The target is a helix-turn-helix domain protein from Aeoliella mucimassa.

Target sequence: MNTSTKMLNPPQIAEMLGVGVAKVHGWIESGELTAINVATTSGGRPRWAIEPDEFERFKRSRSSTSTPKPAKRYRQPAGVIEFYK

Starting nanobody, numbered sequentially along the chain: QVKLEESGGGLVQAGGSLRLSCAASGRTDSIYYMGWFRQTPGKERELVAAINWGTGRTHYADSVKGRFTISRDNAKSTVYLQMNSLKPEDTAVYYCAAFPINRSSNYWGPGTQVTVSS

In silico complex, binder last:
């Protein structure tokens, strides 16, 4: 049961990839790297959290010549999959 | 745009169980995660459990692992928190939250009180 399924933060990802943290933030802002903001204080800086499996997907998509599936449905707030009542 | 409403809180003896529900209504944007936070007076809200809305993958705070289970019912737009083996330290207001993809702003419910007496 000990999964160690702990979410990652941008500094951890930057270190793992050998890039600056600003590049990781750029990937989050562009939507290339999927994250959620786990900060609980309003008006403060985001505290981005990334799933380990999303990070693995991200790494594979960067090194692959295959056509990764874009999984972006959020553009659809104006025509989105409707949740049920 | 999204409304969250918690239910299921209350008073329970230590060792007991409660099940919280959080119904989401309105237009759900690209919600990526839903989860539960809790807050005691004088402290910041802390994450209790979260679930990936699409995949069902779960995450738990260390303090609740093995005792709490988060689950979802996408057809009812509802997330649940089954809380077992409750301790007085679990006493808090429990808030449901919904987390859009790559957005600074999240959606929050009004909260439901859970009180665990010793």

All structures and effects described here come from computational predictions, and none was measured.

Step 1 swapped D29F in CDR1 of the binder and F99L and S104R in CDR3. The starting design could not be placed reliably on the target, so the old residues had no defined partners. Predicted binding was improved, and the variant became the running best. R104 formed a salt bridge with target E29, made a backbone hydrogen bond with N37 and lay against W48. L99 met target I36, while F29 only grazed I81, E82 and F83. Arginine can pair with an acid while resting its long stem on an aromatic ring, which may have helped, but no single swap can take the credit.

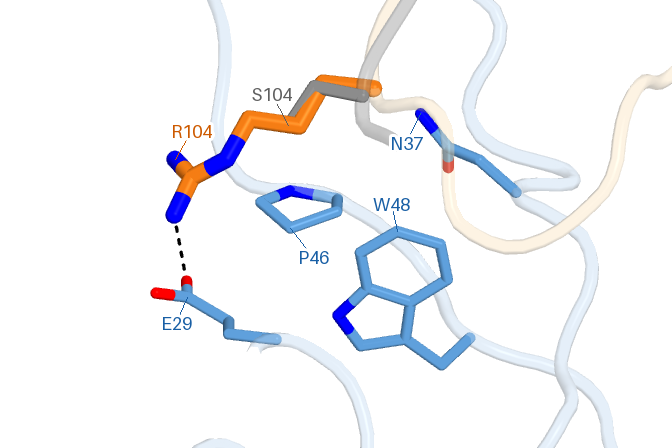
S104R beside target E29, N37, P46 and W48, with the old side chain in gray, the new one in orange and the target's residues in blue. These views use one predicted model apiece and draw its polar contacts as dashes; a bond that most other predictions lack is treated as absent in the text.

Step 2 tried F29W and Y33R in CDR1. F29 had brushed target residues 81 to 83, whereas Y33 leaned on target I36 and E51 and hydrogen-bonded to the latter. The pair was predicted to be strongly deleterious and was dropped. The model no longer found a dependable binding arrangement, and either the larger ring at 29 or the loss of the tyrosine could have been responsible.

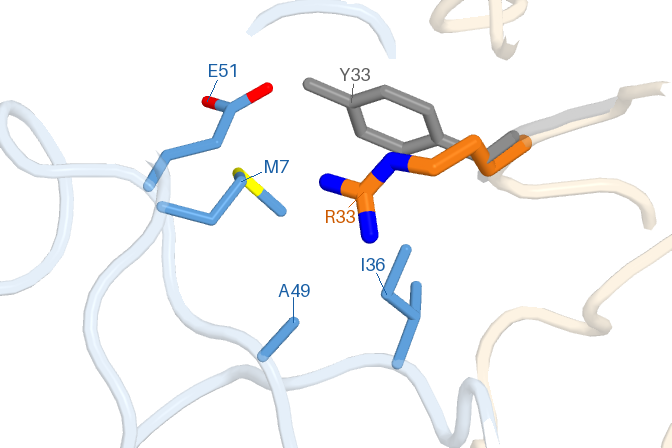
Y33R, overlaid on the earlier pose, near target M7, I36 and E51.

Step 3 made Y33R alone, again replacing the tyrosine that touched target I36 and E51. This was predicted to impair binding severely, and the complex was once more unresolved. The swap was therefore damaging enough without F29W. Although arginine could in principle pair with E51, it probably cannot reproduce a rigid ring that covers a hydrophobic neighbor while holding a hydroxyl in place.

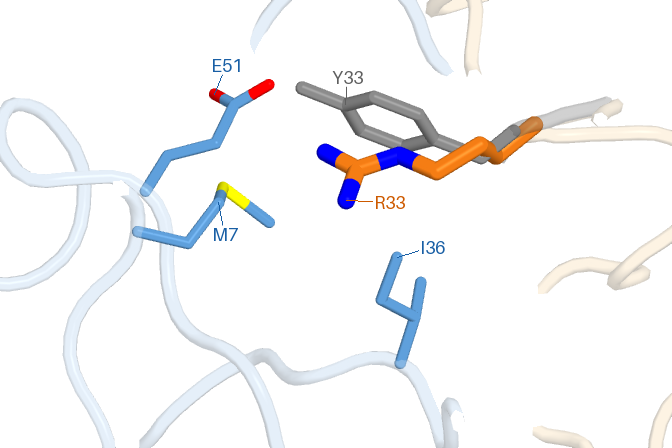
Y33R on its own, superimposed on the earlier pose, with target M7, I36 and E51.

Step 4 combined G26A in CDR1 with W53L in CDR2. G26 had no consistent partner, and W53 rested against target I81 and F83. The predicted effect was positive, making this the running best. A26 formed a backbone-to-backbone hydrogen bond with target F83, and L53 kept the I81 contact. Binder R27 also reached target Y84, and binder H59 gained contact and a hydrogen bond with E51. In exchange, binder I31 lost its backbone bond to I81, and Y32 left T34 and I36. A stiffer backbone at 26 or a smaller side chain at 53 may have let the target's tail settle differently.

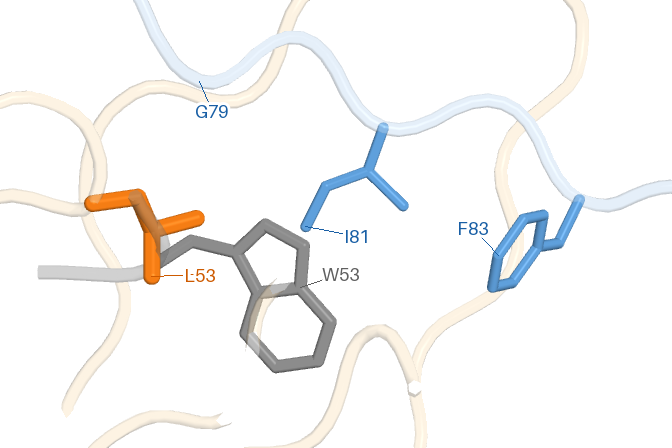
W53L next to target G79, I81 and F83.

Step 5 introduced Y32F, L99G and I101G. Y32 lightly touched target Q76 and V80, while in CDR3, L99 sat against target I36 and I101 against T34. Predicted binding was sharply reduced, with no credible pose remaining. Glycines remove side-chain contacts and make a loop more flexible, a likely cost here, though Y32F may also have contributed.

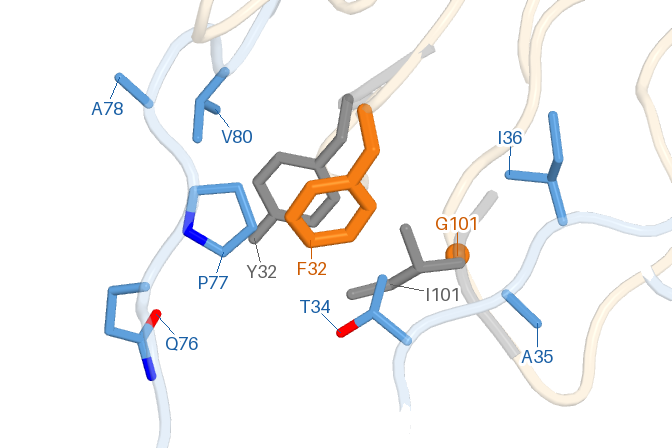
Y32F and I101G, overlaid on the earlier pose, with target T34, I36, Q76 and V80.

Step 6 made the single swap L99V at the contact with target I36. It was predicted to be highly deleterious, and the binder's placement became uncertain. Valine is hydrophobic too, but it is shorter and branches closer to the backbone. The position seems to need leucine's reach and shape as well as its nonpolar character.

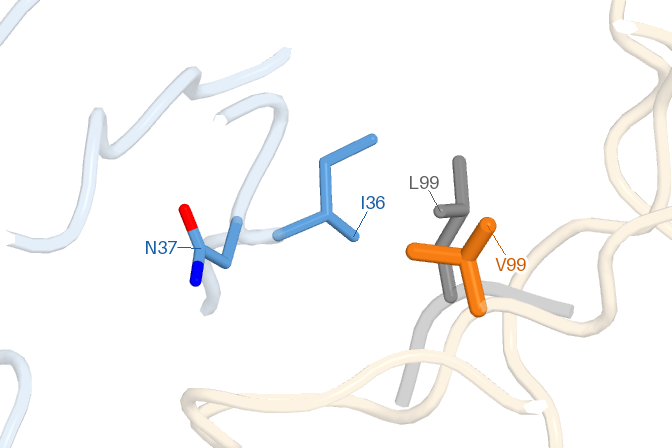
L99V beside target I36 and N37.

Step 7 tested R103Y in CDR3, where the arginine only skimmed target N37 and W48. The swap was predicted to impair binding and was not kept. Tyrosine made the same faint contacts, but binder R104 lost its salt bridge to target E29, and binder R27 came away from Y84. The cost may thus have been indirect, through a change in how the loop sat.

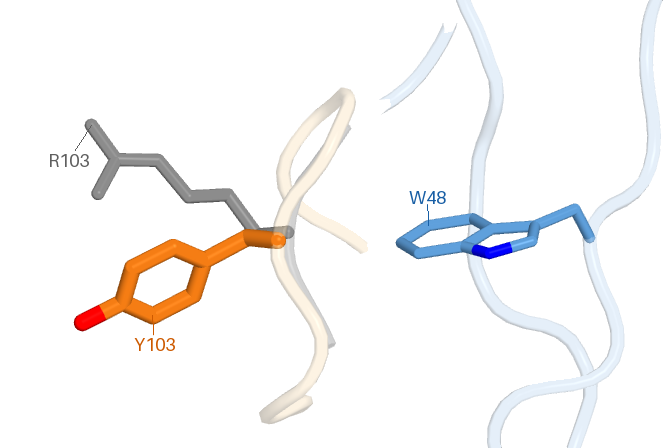
R103Y near target W48.

Step 8 paired Y32D with N106Y. Y32 grazed target Q76 and V80, and N106, in CDR3, hydrogen-bonded to the backbone of target N37. The predicted effect was strongly negative, and no reliable complex emerged. A bulky tyrosine is unlikely to reproduce a short amide's bond to the backbone, although the new charge at 32 could share the blame.

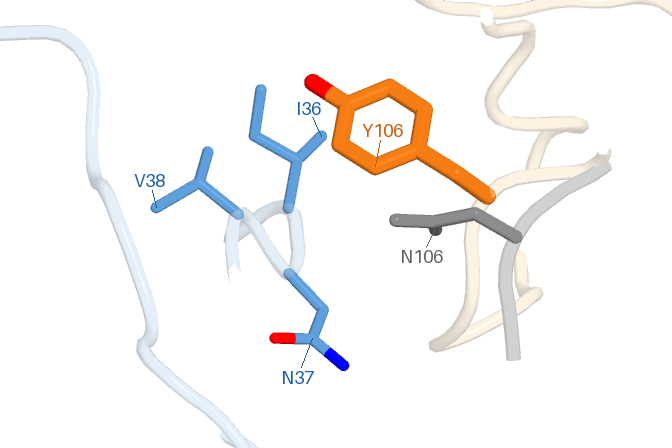
N106Y, placed on the earlier pose, with target I36, N37 and V38.

Step 9 swapped R27D, N52D and N106Q. R27 lay against target Y84, N52 in CDR2 hydrogen-bonded to target E51, and N106 bonded to the backbone of N37. Together they were predicted to impair binding greatly, leaving the pose undetermined. Aspartate at 52 would put a negative charge beside E51, and glutamine at 106 might overreach its partner. Neither explanation can be separated from the charge reversal at 27.

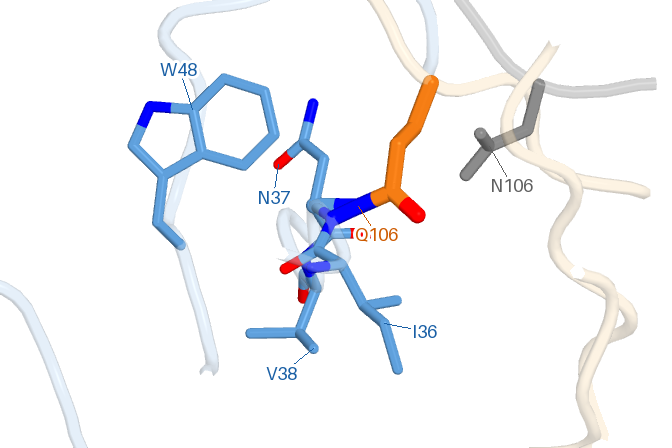
N106Q beside target I36, N37, V38 and W48.

Step 10 brought Y32E together with G54S in CDR2. Y32 had marginal contact with target Q76 and V80, as did G54 with G79. The pair was predicted to be neutral, so the running best stood. Neither new residue had a lasting partner, and binder R27 lost target Y84. These peripheral contacts apparently contributed little, and an acidic residue at 32 was tolerated in this setting.

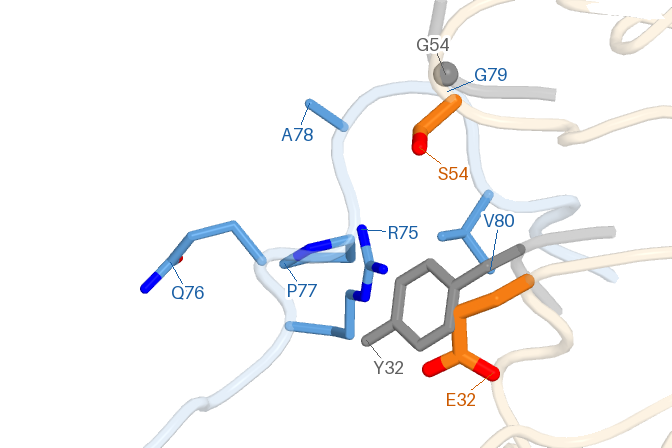
Y32E and G54S near target Q76, G79 and V80.

Step 11 tried R27Q and L99Y, replacing the residues that touched target Y84 and I36, respectively. Predicted binding was greatly reduced, and the model could not settle on a pose. Since the Y84 contact had disappeared harmlessly in step 10, L99Y is the likelier cause. Tyrosine may be too large for a spot where valine seemed too short.

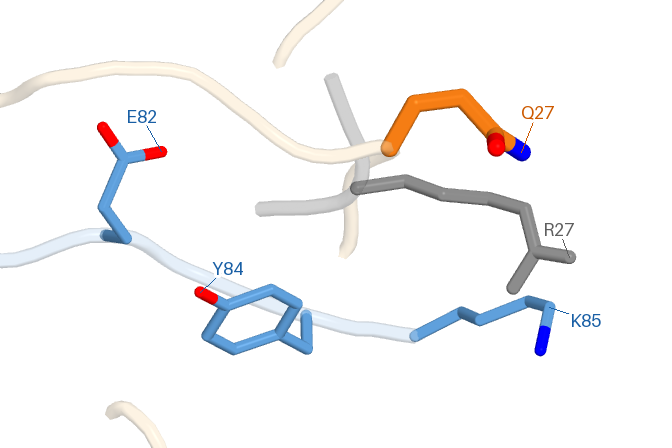
R27Q near target E82, Y84 and K85.

Step 12 made I101R, at the CDR3 position resting on target T34. This was predicted to be beneficial and was carried forward as the running best. R101 kept the T34 contact, and the binder shifted so that its Y32 returned to target T34 and I36. Binder R27 gave up Y84, and H59 lost its interactions with E51. Arginine's stem can provide nonpolar contact while its charged tip stays in water, but no new salt bridge appeared, and the contacts do not fully explain the gain.

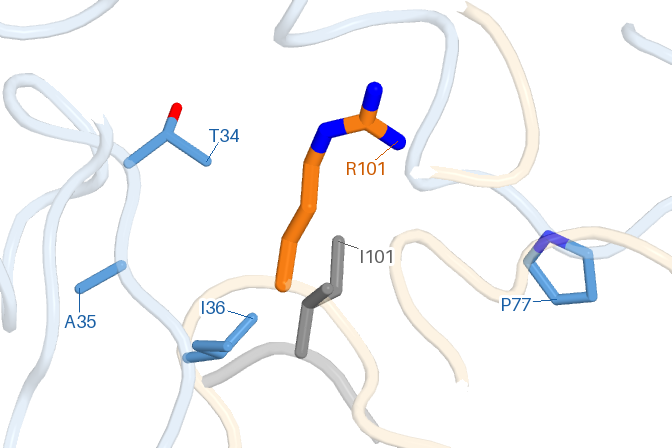
I101R with target T34, A35, I36 and P77.

Step 13 combined Y32F and N102I. Y32 now lay against target T34 and I36. N102, in CDR3, hydrogen-bonded to the backbone of target I28, L33 and A35, touched T34 and also paired its own backbone with that of A35. The predicted effect was severely negative, with no trustworthy pose. Isoleucine's side chain cannot form hydrogen bonds, so it probably dismantled this network. Y32F was never tested alone, however, and cannot be cleared.

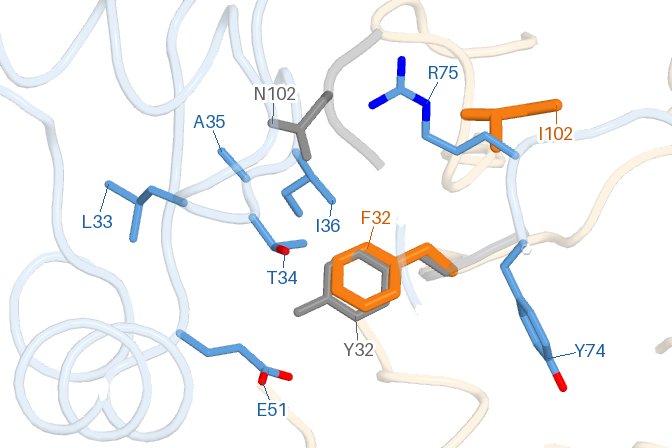
Y32F and N102I, overlaid on the earlier pose, with target L33, T34, A35 and I36.

Step 14 tested Y33K, where the tyrosine still touched target I36 and hydrogen-bonded to E51. The swap was predicted to be very deleterious, and the binder had no well-defined position. As with arginine, a flexible positive side chain appeared to be a poor substitute for tyrosine, even beside an acid.

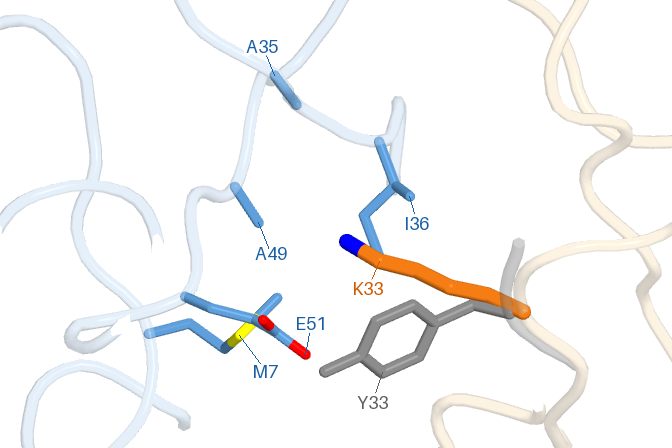
Y33K, superimposed on the earlier pose, near target M7, I36 and E51.

Step 15 joined Y33K with N52G, changing both residues that hydrogen-bonded to target E51. Predicted binding was again much reduced, and the complex remained unresolved. Any room freed by glycine did not rescue the lysine. Because Y33K was so damaging by itself, this says little about N52G.

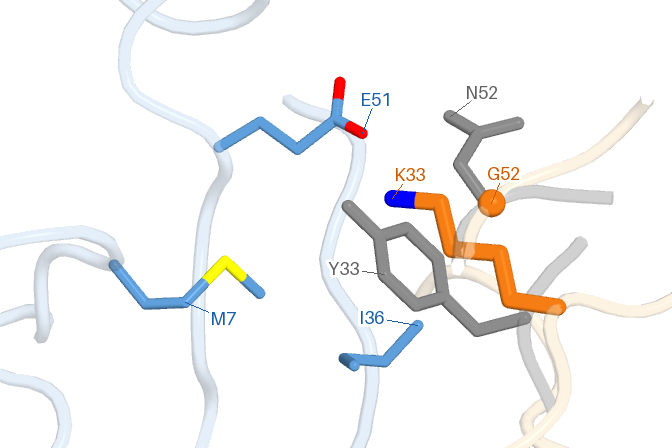
Y33K and N52G, overlaid on the earlier pose, with target M7, I36 and E51.

Step 16 made R57T in CDR2, where the arginine formed a salt bridge with target D53. Predicted binding was essentially unchanged, and the running best was retained. The pose moved, and T57 just brushed target E51. The salt bridge seems to have been dispensable, as exposed charge pairs often are when water competes for both partners.

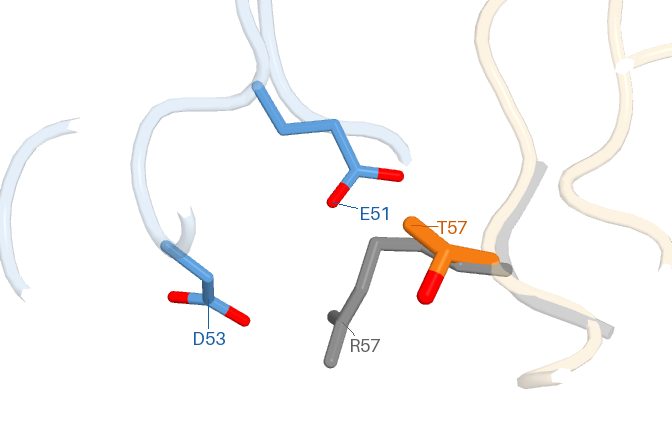
R57T near target E51 and D53.

Step 17 swapped Y33F, R103F and N106S. Y33 contacted target I36 and hydrogen-bonded to E51, R103 grazed N37 and W48, and N106 bonded to the backbone of N37. The set was predicted to impair binding heavily. In a shifted pose, F33 touched target M7, I36 and E51 without the hydrogen bond, F103 remained peripheral, and S106 only skimmed N37. Binder H59 regained its contact and bond with E51, evidently without compensating. The lost hydrogen bonds are plausible causes, but an aromatic residue at 103 had already been costly in step 7.

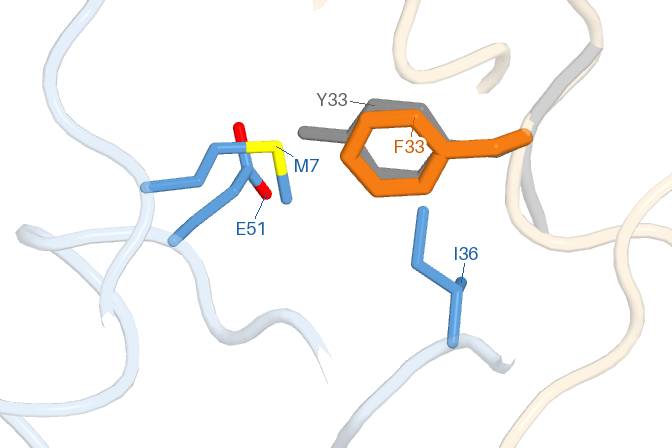
Y33F, with the old binder laid onto the new pose, beside target M7, I36 and E51.

Step 18 paired N52R with R104V. N52 hydrogen-bonded to target E51. R104 made a backbone hydrogen bond with target N37 and lay against P46 and W48, though by now it lacked the E29 salt bridge. The predicted effect was negative, and the pair was dropped. R52 formed a salt bridge with E51, and V104 kept the same partners as the arginine, so the contacts offer no clear explanation. Arginine may crowd position 52, or valine may cover W48 less well.

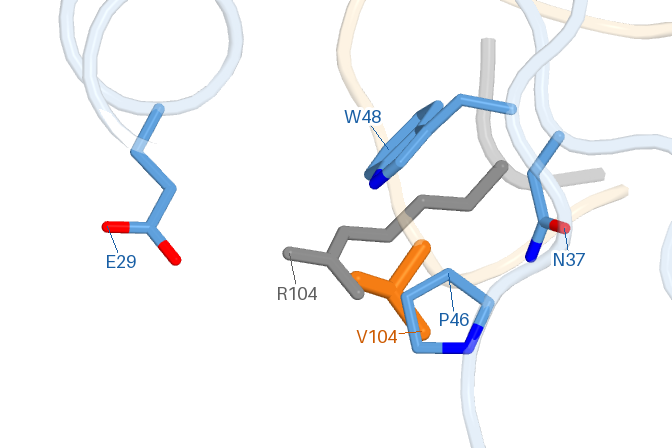
R104V with target E29, N37, P46 and W48.

The best design overall came from step 12 and carried G26A, D29F, W53L, F99L, I101R and S104R. Its predicted binding was greatly improved over the start, although the modelled interface was only moderately confident.

Final sequence: QVKLEESGGGLVQAGGSLRLSCAASARTFSIYYMGWFRQTPGKERELVAAINLGTGRTHYADSVKGRFTISRDNAKSTVYLQMNSLKPEDTAVYYCAALPRNRRSNYWGPGTQVTVSS

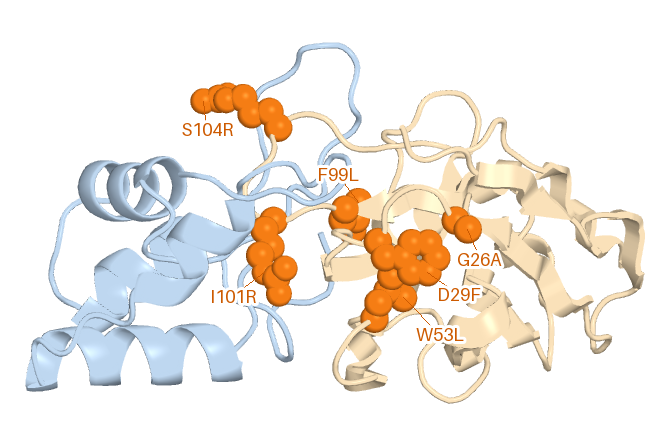
The whole final complex, with the target in pale blue, the binder in pale orange and the side chains that differ from the start as orange spheres.

The predictions favor a binder that grips the target's loop from L33 to T40, together with nearby W48 and E51. The clearest preferences are for leucine at binder position 99, against target I36, and tyrosine at 33, spanning I36 and E51. Arginine is favored over isoleucine at 101, against target T34, and over tyrosine at 103. Small amides appear to suit positions 102 and 106, which bond to the target's backbone, and position 52, which bonds to E51, although that evidence comes from combined swaps. Binder R104 covers target P46 and W48, and Y32 adds contact with T34 and I36. Binder H59 against target M7, and framework residues F37 and L47 against V38 and R45 against T40, complete the modelled interface but were never varied.

The predictions argue against a positive side chain at 33, a shorter or much bulkier one at 99, and combinations that remove the asparagines' hydrogen bonds. Charge pairing alone was a poor guide, since the bridge to target D53 was expendable and a variant with a new bridge to E51 fared worse. What this target appears to reward is a close fit around I36 and well-placed hydrogen bonds to its exposed backbone and to E51.